Designing a minibinder against Cupriavidus ZapA

The target is a sequence from Cupriavidus annotated as the cell division protein ZapA, possibly a single domain of it.

Target sequence: MHLIVDIDIGGPTFQGTAGPAEAAQQLRELASEIERKVVDFSVCREGQRLAGTDGGCAIAYLADL

Starting binder, 82 residues: MRPFAAGEDLRAAVDEEENVAILAFYLPEGPGEVLPVLIQFRGSPEQIYAILALVADRELSEEEAEELARKVRKAREILRRN

Folding the sequences together gives this model.
């Protein structure tokens, strides 16, 4: 079972020298949401979205790879 | 595909056709247990190569890079179907 994060950094908030910091902030927000919402990975189903940022550019889910 | 390795635990690759930078690593889950993690950054070619320039200082083998690409493509199909 893999934890998968998919993040789209092509939008305007990620352009320029601030882009890496914005991507890091999306990842921090995602991690906080996983910790808050997910009780146990064993009760999640494959393909289930665990978390997503409010901006909609980052999601986390589980896949059996 | 441009495979890169960054340190002992972090692997990286670029899928140029899909415009994705892929980071692969393990998180500890307990004594002797790990959680495999894949992060896919989708963006412009400039953005995805900038990510690799920050993390990669050696190459993965072509076989290792193809394995990462297969895993990423499978993960996207799983998400799409669910």
């Amino acid at each position: 079972m893999h934890l998968i994060v998919d993040i789209d950094i092509g939008g305007p908030t990620f352009q320029g020298t601030a882009g890496p910091a914005e991507a890091a902030q999306q990842l921090r927000e995602l991690a906080s949401e996983i910790e808050r919402k997910v009780v146990d990975f064993s009760v999640c189903r494959e393909g289930q979205r665990l978390a997503g940022t409010d901006g909609g550019c980052a999601i986390a889910y589980l896949a059996d790879l | 595909m441009r495979p890169f390795a960054a340190g002992e635990d972090l692997r990286a690759a670029v899928d140029e056709e899909e415009n994705v930078a892929i980071l692969a690593f393990y998180l500890p889950e307990g004594p002797g247990e790990v959680l495999p993690v894949l992060i896919q950054f989708r963006g412009s070619p400039e953005q995805i190569y900038a990510i690799l320039a920050l993390v990669a200082d050696r190459e993965l083998s072509e076989e290792e890079a193809e394995e990462l690409a297969r895993k990423v493509r499978k993960a996207r199909e799983i998400l799409r179907r669910n």

The site centres on the target strand from His2 to Asp8 and the loop after it, with target Glu46, Tyr61, Ala63 and Leu65 alongside. The binder pairs its fourth strand with that strand and lays its second helix beside it. All structures and outcomes here are model predictions, plausible but untested by experiment. Each mutant is built on, and compared with, the best design so far, called the incumbent.

1. Binder Val37, in the pairing strand, rests on target Leu3, and Arg76, in the second helix, grazes target Tyr61. Is complex formation favoured or disfavoured by Val37 to Leu with Arg76 to His? Result: Strongly disfavoured, in the prediction. The model finds no reliable placement for the binder. Leucine suits strands less well than valine, but either substitution could be responsible.

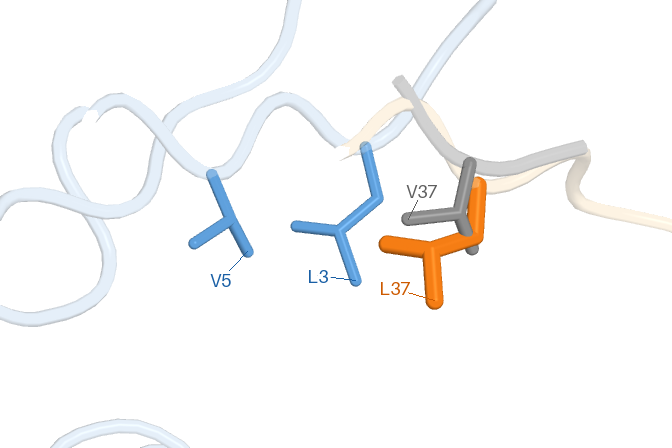
Val37 to Leu beside target Leu3 and Val5, with the old side chain in gray, the new one in orange and target residues in blue. The close-ups each come from a single predicted structure, whose polar contacts are dashed; a bond that most other predictions lack is treated as absent in the text.

2. Helix residues Lys74 and Ala75 both touch target Leu65; Ala75 also meets target Ile4 and Tyr61. Do Lys74 to Asn and Ala75 to Tyr weaken or strengthen the grip? Result: They are predicted to weaken it greatly. Asn74 loses contact, while Tyr75 leaves Ile4 and Leu65, lies against target Tyr61 and Ala63, and hydrogen-bonds to target Glu46. The ring may be too large for the alanine's niche.

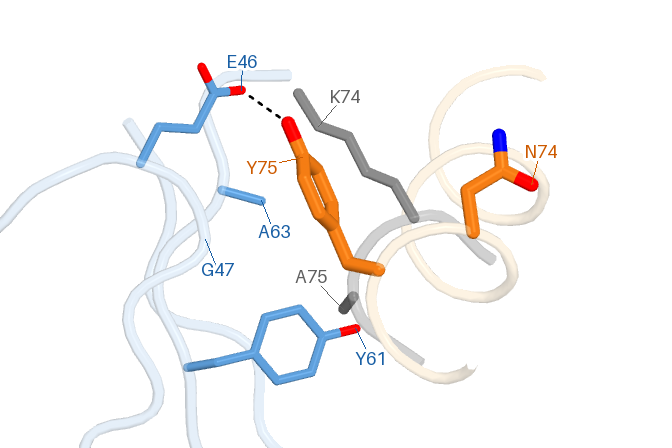
Ala75 to Tyr and Lys74 to Asn near target Glu46, Tyr61 and Ala63, with the old binder laid onto the new pose.

3. Strand residue Ile39 lies against target Val5, and loop residue Gly43 brushes target Ile9 and Gly10. Suppose Ile39 to Val and Gly43 to Asn were present: would the binder be poorer? Result: No, it is predicted to be about as good. Valine keeps the Val5 contact, and Asn43 hydrogen-bonds to target Asp8, but binder Gln47 lets go of Ile9. Gains and losses may cancel, and the incumbent stays.

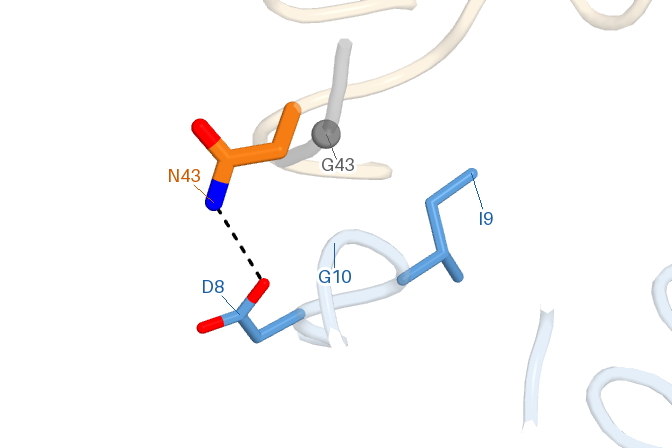
Gly43 to Asn beside target Asp8, Ile9 and Gly10.

4. Tyr49, in the first helix, makes no lasting contact with the target, while Leu79, in the second, leans on target Tyr61. Do Tyr49 to Glu and Leu79 to Ile favour or disfavour the complex? Result: The model favours it, and this mutant becomes the incumbent. Ile79 reaches target Ile4 and Asp6 as well as Tyr61, and salt bridges appear from binder Arg42 to target Asp8 and from Lys74 to target Glu46. Binder Leu38 trades target His2 and Ile4 for Leu65. Isoleucine's branching plausibly fits better here, although Glu49, still out of contact, may contribute.

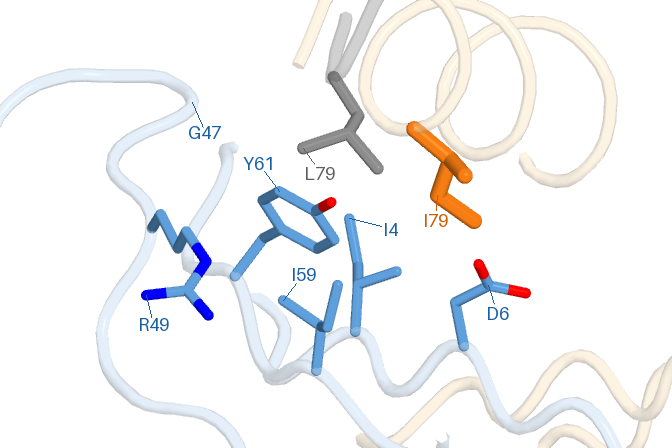
Leu79 to Ile among target Ile4, Asp6 and Tyr61.

5. Ile39 still contacts target Val5, and Gly43 skims target Ile9 and Gly10. Would Ile39 to Trp with Gly43 to Val loosen or tighten the hold? Result: The predicted hold is far looser, with no dependable binding arrangement. Tryptophan may crowd the paired strands, or valine may restrict the loop more than asparagine did.

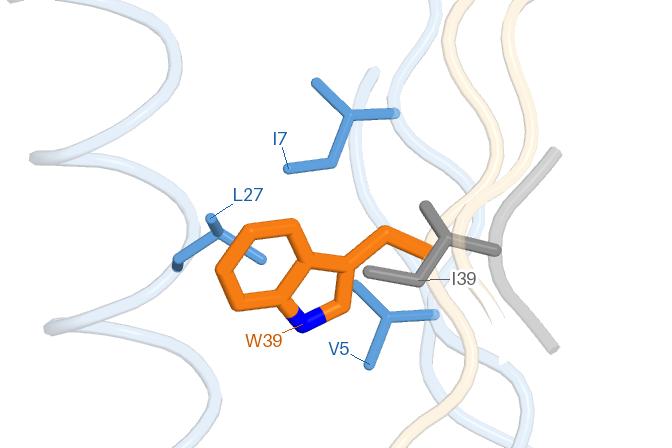
Ile39 to Trp near target Val5, Ile7 and Leu27.

6. Leu38 makes backbone hydrogen bonds with target Leu3 and Val5 and touches target Leu65; binder Phe41 covers target Ile7 and Ile9. With Leu38 to Met and Phe41 to Leu, would we have a poorer binder? Result: Yes, a much poorer one by prediction. Both new residues keep those contacts, but Ile39 loses target Val5, Gln40 its hydrogen bond to target Asp6, and Arg42 its salt bridge to target Asp8. The strand appears to sit less snugly.

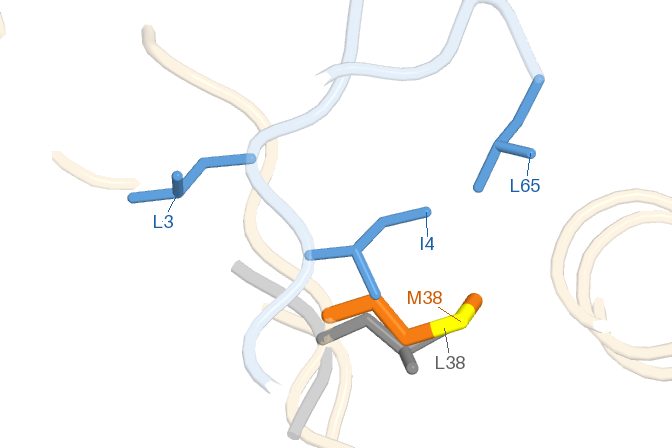
Leu38 to Met beside target Leu3, Ile4 and Leu65.

7. Binder Ile39 and Phe41 together cover target Val5, Ile7 and Ile9. Is association favoured or disfavoured by Ile39 to Val with Phe41 to Gly? Result: Heavily disfavoured in the model, which cannot settle on a complex. Valine was tolerated in mutant 3, so suspicion falls on glycine, which removes a hydrophobic side chain and makes the strand more flexible.

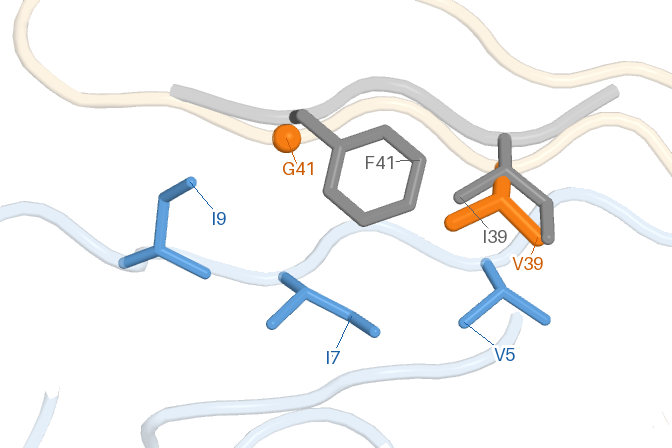
Ile39 to Val and Phe41 to Gly opposite target Val5, Ile7 and Ile9.

8. Leu35, early in the pairing strand, touches target Leu3, while Leu38 bonds to the target backbone and meets target Leu65. Do Leu35 to Asp and Leu38 to Val weaken or strengthen binding? Result: Predicted binding is much weaker, and the binder's position becomes uncertain. Aspartate brings charge to a nonpolar contact and valine shortens the side chain at 38; either could be costly.

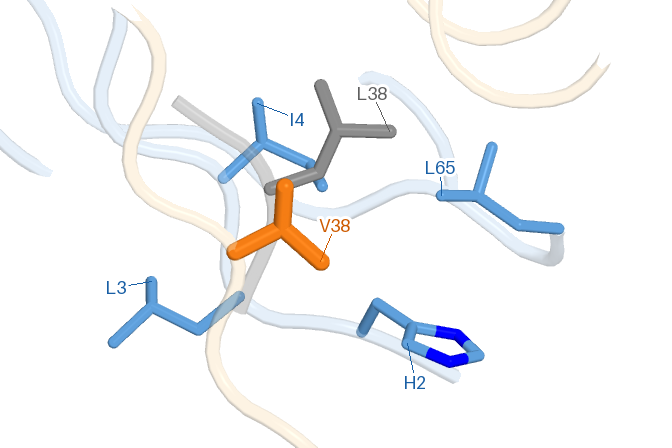
Leu38 to Val near target His2, Leu3, Ile4 and Leu65.

9. Loop residue Ser44 only grazes target Gly10, and helix residue Ala69 has no persistent target partner. Suppose we make Ser44 to Thr and Ala69 to Glu: is the binder poorer? Result: No, it is predicted to be better, and it becomes the incumbent. Thr44 lightly brushes target Gly10 and Gln15, Glu69 stays clear, and Lys74 loses some packing against target Asp64. These contacts do not explain the gain.

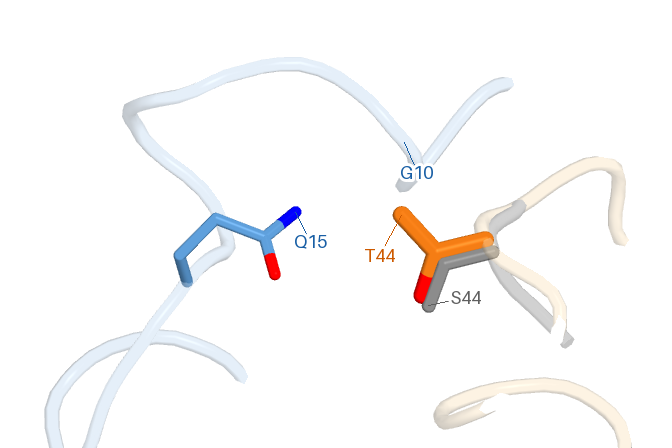
Ser44 to Thr near target Gly10 and Gln15.

10. Leu54, in the first helix, stands clear of the target, while Ile78, in the second, touches target Tyr61. Is the complex favoured or disfavoured by Leu54 to Ala with Ile78 to Val? Result: Neither; predicted formation is essentially unaffected, and the incumbent stays. Ala54 remains clear, Val78 meets target Tyr61 and Ala63, and the salt bridge from Lys74 to target Glu46 disappears. A smaller branched side chain seems sufficient at 78.

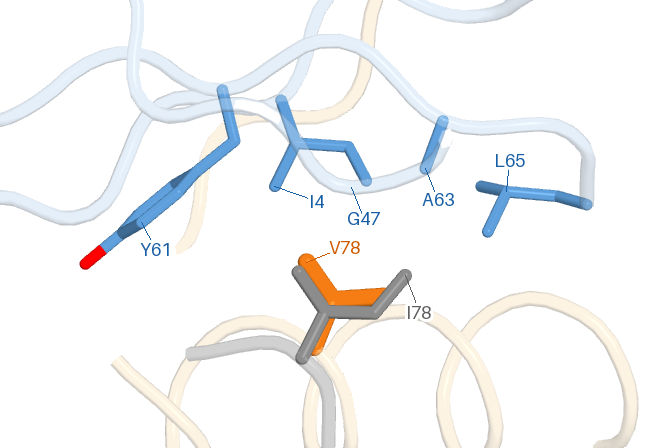
Ile78 to Val beside target Tyr61, Ala63 and Leu65.

11. Leu38 pairs with the backbone of target Leu3 and Val5, and binder Phe41 shields target Ile7 and Ile9. Do Leu38 to Val and Phe41 to Arg weaken or strengthen the grip? Result: They weaken it sharply in the prediction, leaving no trustworthy complex. Arginine's charge probably suits two isoleucines poorly, although Val38 also featured in mutant 8 and may share the blame.

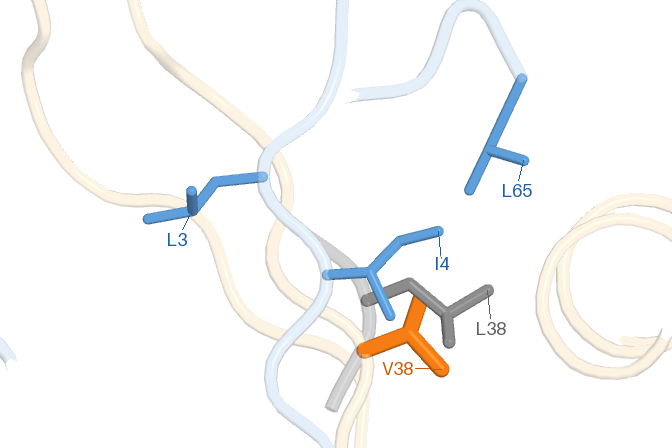
Leu38 to Val beside target Leu3, Ile4 and Leu65.

12. In the second helix, Leu68 has no regular target contact, and Ala75 nestles against target Ile4 and Leu65. Would Leu68 to Phe with Ala75 to Val make a poorer binder? Result: Yes, the model expects a poorer one. Phe68 gains no partner and Val75 keeps both of the alanine's, but binder Ile79 loses target Ile4. The extra bulk at 75 may hold the helix away.

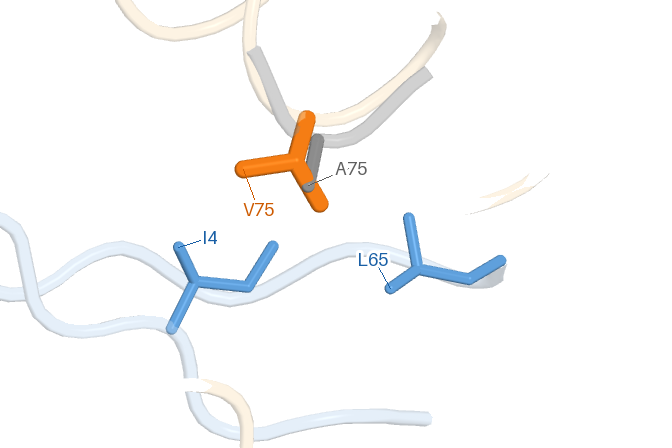
Ala75 to Val against target Ile4 and Leu65.

13. Asn19 lies in the third strand, off the interface, while Ala75 touches target Ile4 and Leu65. Is complex formation favoured or disfavoured by Asn19 to Gly with Ala75 to Val? Result: Disfavoured, as modelled. Gly19 stays out of contact, Val75 keeps both partners, and Ile79 again loses target Ile4. The same loss with two different companion substitutions points to the valine.

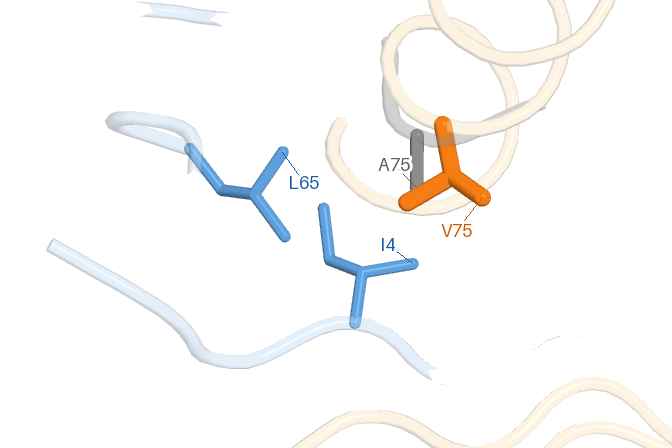
Ala75 to Val with target Ile4 and Leu65.

14. Leu38 hydrogen-bonds to the backbone of target Leu3 and Val5, and Ile39 presses against Val5. Do Leu38 to Ala and Ile39 to Leu loosen or tighten the hold? Result: The computed hold is far looser, and no convincing complex emerges. Backbone bonds need no particular side chain, but losing bulk at 38 and beta-branching at 39 may undermine the strand that presents them.

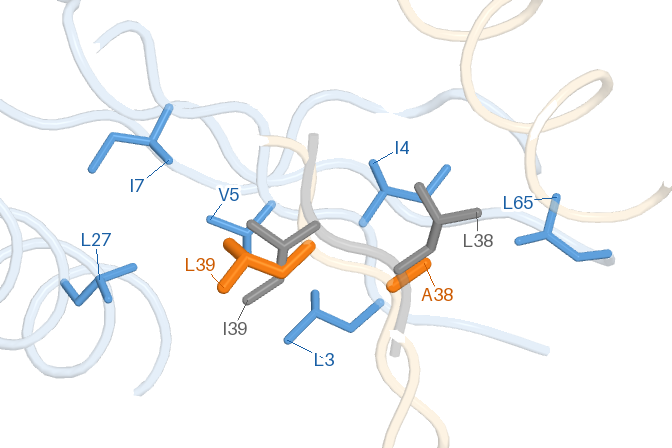
Leu38 to Ala and Ile39 to Leu near target Leu3, Ile4, Val5 and Ile7.

15. Gln40 pairs with the backbone of target Val5 and Ile7 and hydrogen-bonds to target Asp6; binder Phe41 lies over target Ile7 and Ile9. Suppose Gln40 to Lys and Phe41 to Met were present: would the binder be poorer? Result: No, it is expected to be about as good, and the incumbent stays. Lys40 keeps the pairing and forms a salt bridge to Asp6 as Arg42 loses its own, probably an even exchange. Met41 retains both isoleucines, so an aromatic ring seems dispensable.

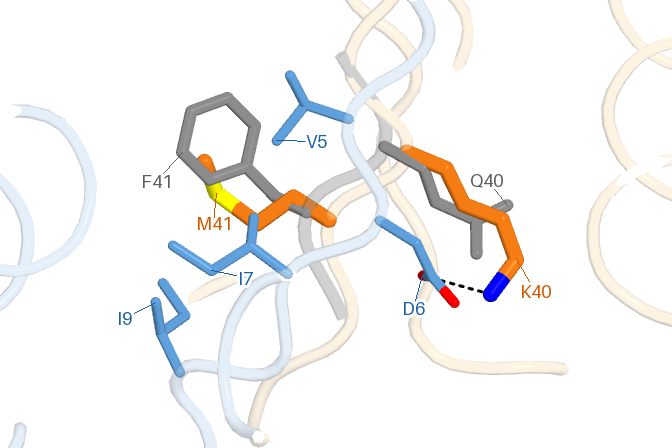
Gln40 to Lys and Phe41 to Met opposite target Val5, Asp6, Ile7 and Ile9.

16. Pro36 touches target His2 and pairs with target Leu3; Arg42 pairs with target Ile7 and Ile9 and forms salt bridges to target Asp6 and Asp8. Do Pro36 to Glu and Arg42 to Met favour or disfavour the complex? Result: The prediction strongly disfavours it. The backbone bonds survive and Glu36 hydrogen-bonds to His2, but both salt bridges vanish and Leu35 leaves target Leu3. Removing the positive charge beside two aspartates is a likely cost, though losing proline may matter too.

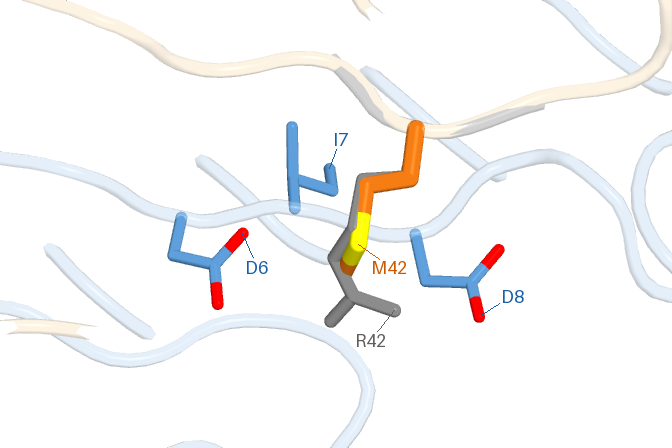
Arg42 to Met beside target Asp6, Ile7 and Asp8.

17. Gln47, in the first helix, touches target Ile9 and hydrogen-bonds to its backbone, while Ala75 sits against target Ile4 and Leu65. Do Gln47 to Phe and Ala75 to Phe weaken or strengthen the grip? Result: The predicted grip is far weaker, with no credible docking. Phenylalanine cannot supply glutamine's hydrogen bond, and a ring at 75 probably crowds the site, consistent with the tyrosine and valine mutants.

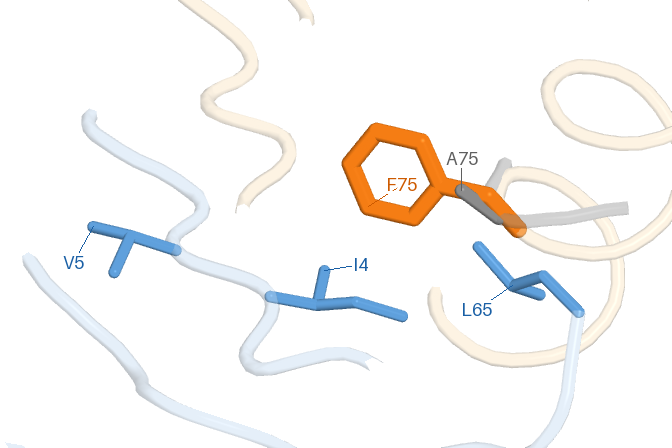
Ala75 to Phe near target Ile4, Val5 and Leu65.

The best design overall is mutant 9, carrying Ser44 to Thr, Tyr49 to Glu, Ala69 to Glu and Leu79 to Ile. It is predicted to bind far better than the start, with a confidently modelled interface.

Final sequence: MRPFAAGEDLRAAVDEEENVAILAFYLPEGPGEVLPVLIQFRGTPEQIEAILALVADRELSEEEAEELERKVRKAREIIRRN

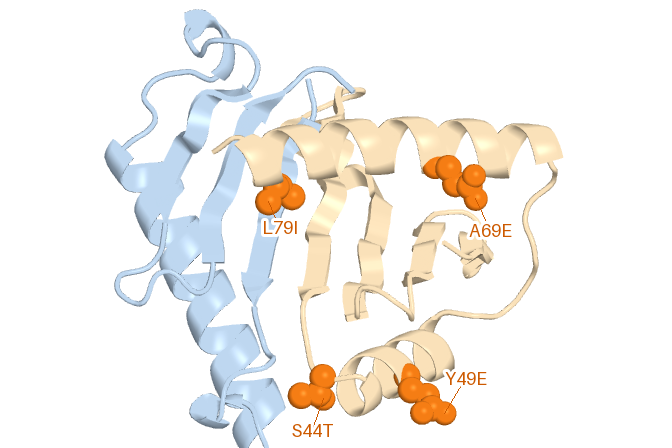
The final complex, with the target in pale blue, the binder in pale orange and side chains that differ from the start as orange spheres.

What does this target want? The predictions favour a binder strand whose backbone pairs with target Leu3, Val5, Ile7 and Ile9 through positions 36, 38, 40 and 42. Its nonpolar face should offer Leu35 and Val37 to target Leu3, isoleucine or valine at 39 to Val5, and phenylalanine or methionine at 41 to Ile7 and Ile9. On the other face, they favour Leu38, glutamine or lysine at 40, and Arg42, the last two positions serving target Asp6 and Asp8. Binder Gln47 adds a hydrogen bond to the Ile9 backbone.

In the second helix, the predictions favour Lys74 near target Glu46 and Leu65, a small alanine at 75, and branched hydrophobic residues at 78 and 79 against target Tyr61, with Ile79 also reaching target Ile4. They argue against enlarging 75, replacing Leu38, removing the charge at 42, or putting charge, glycine or great bulk on the strand's nonpolar face. Since every substitution was tested in a pair, each preference remains an inference.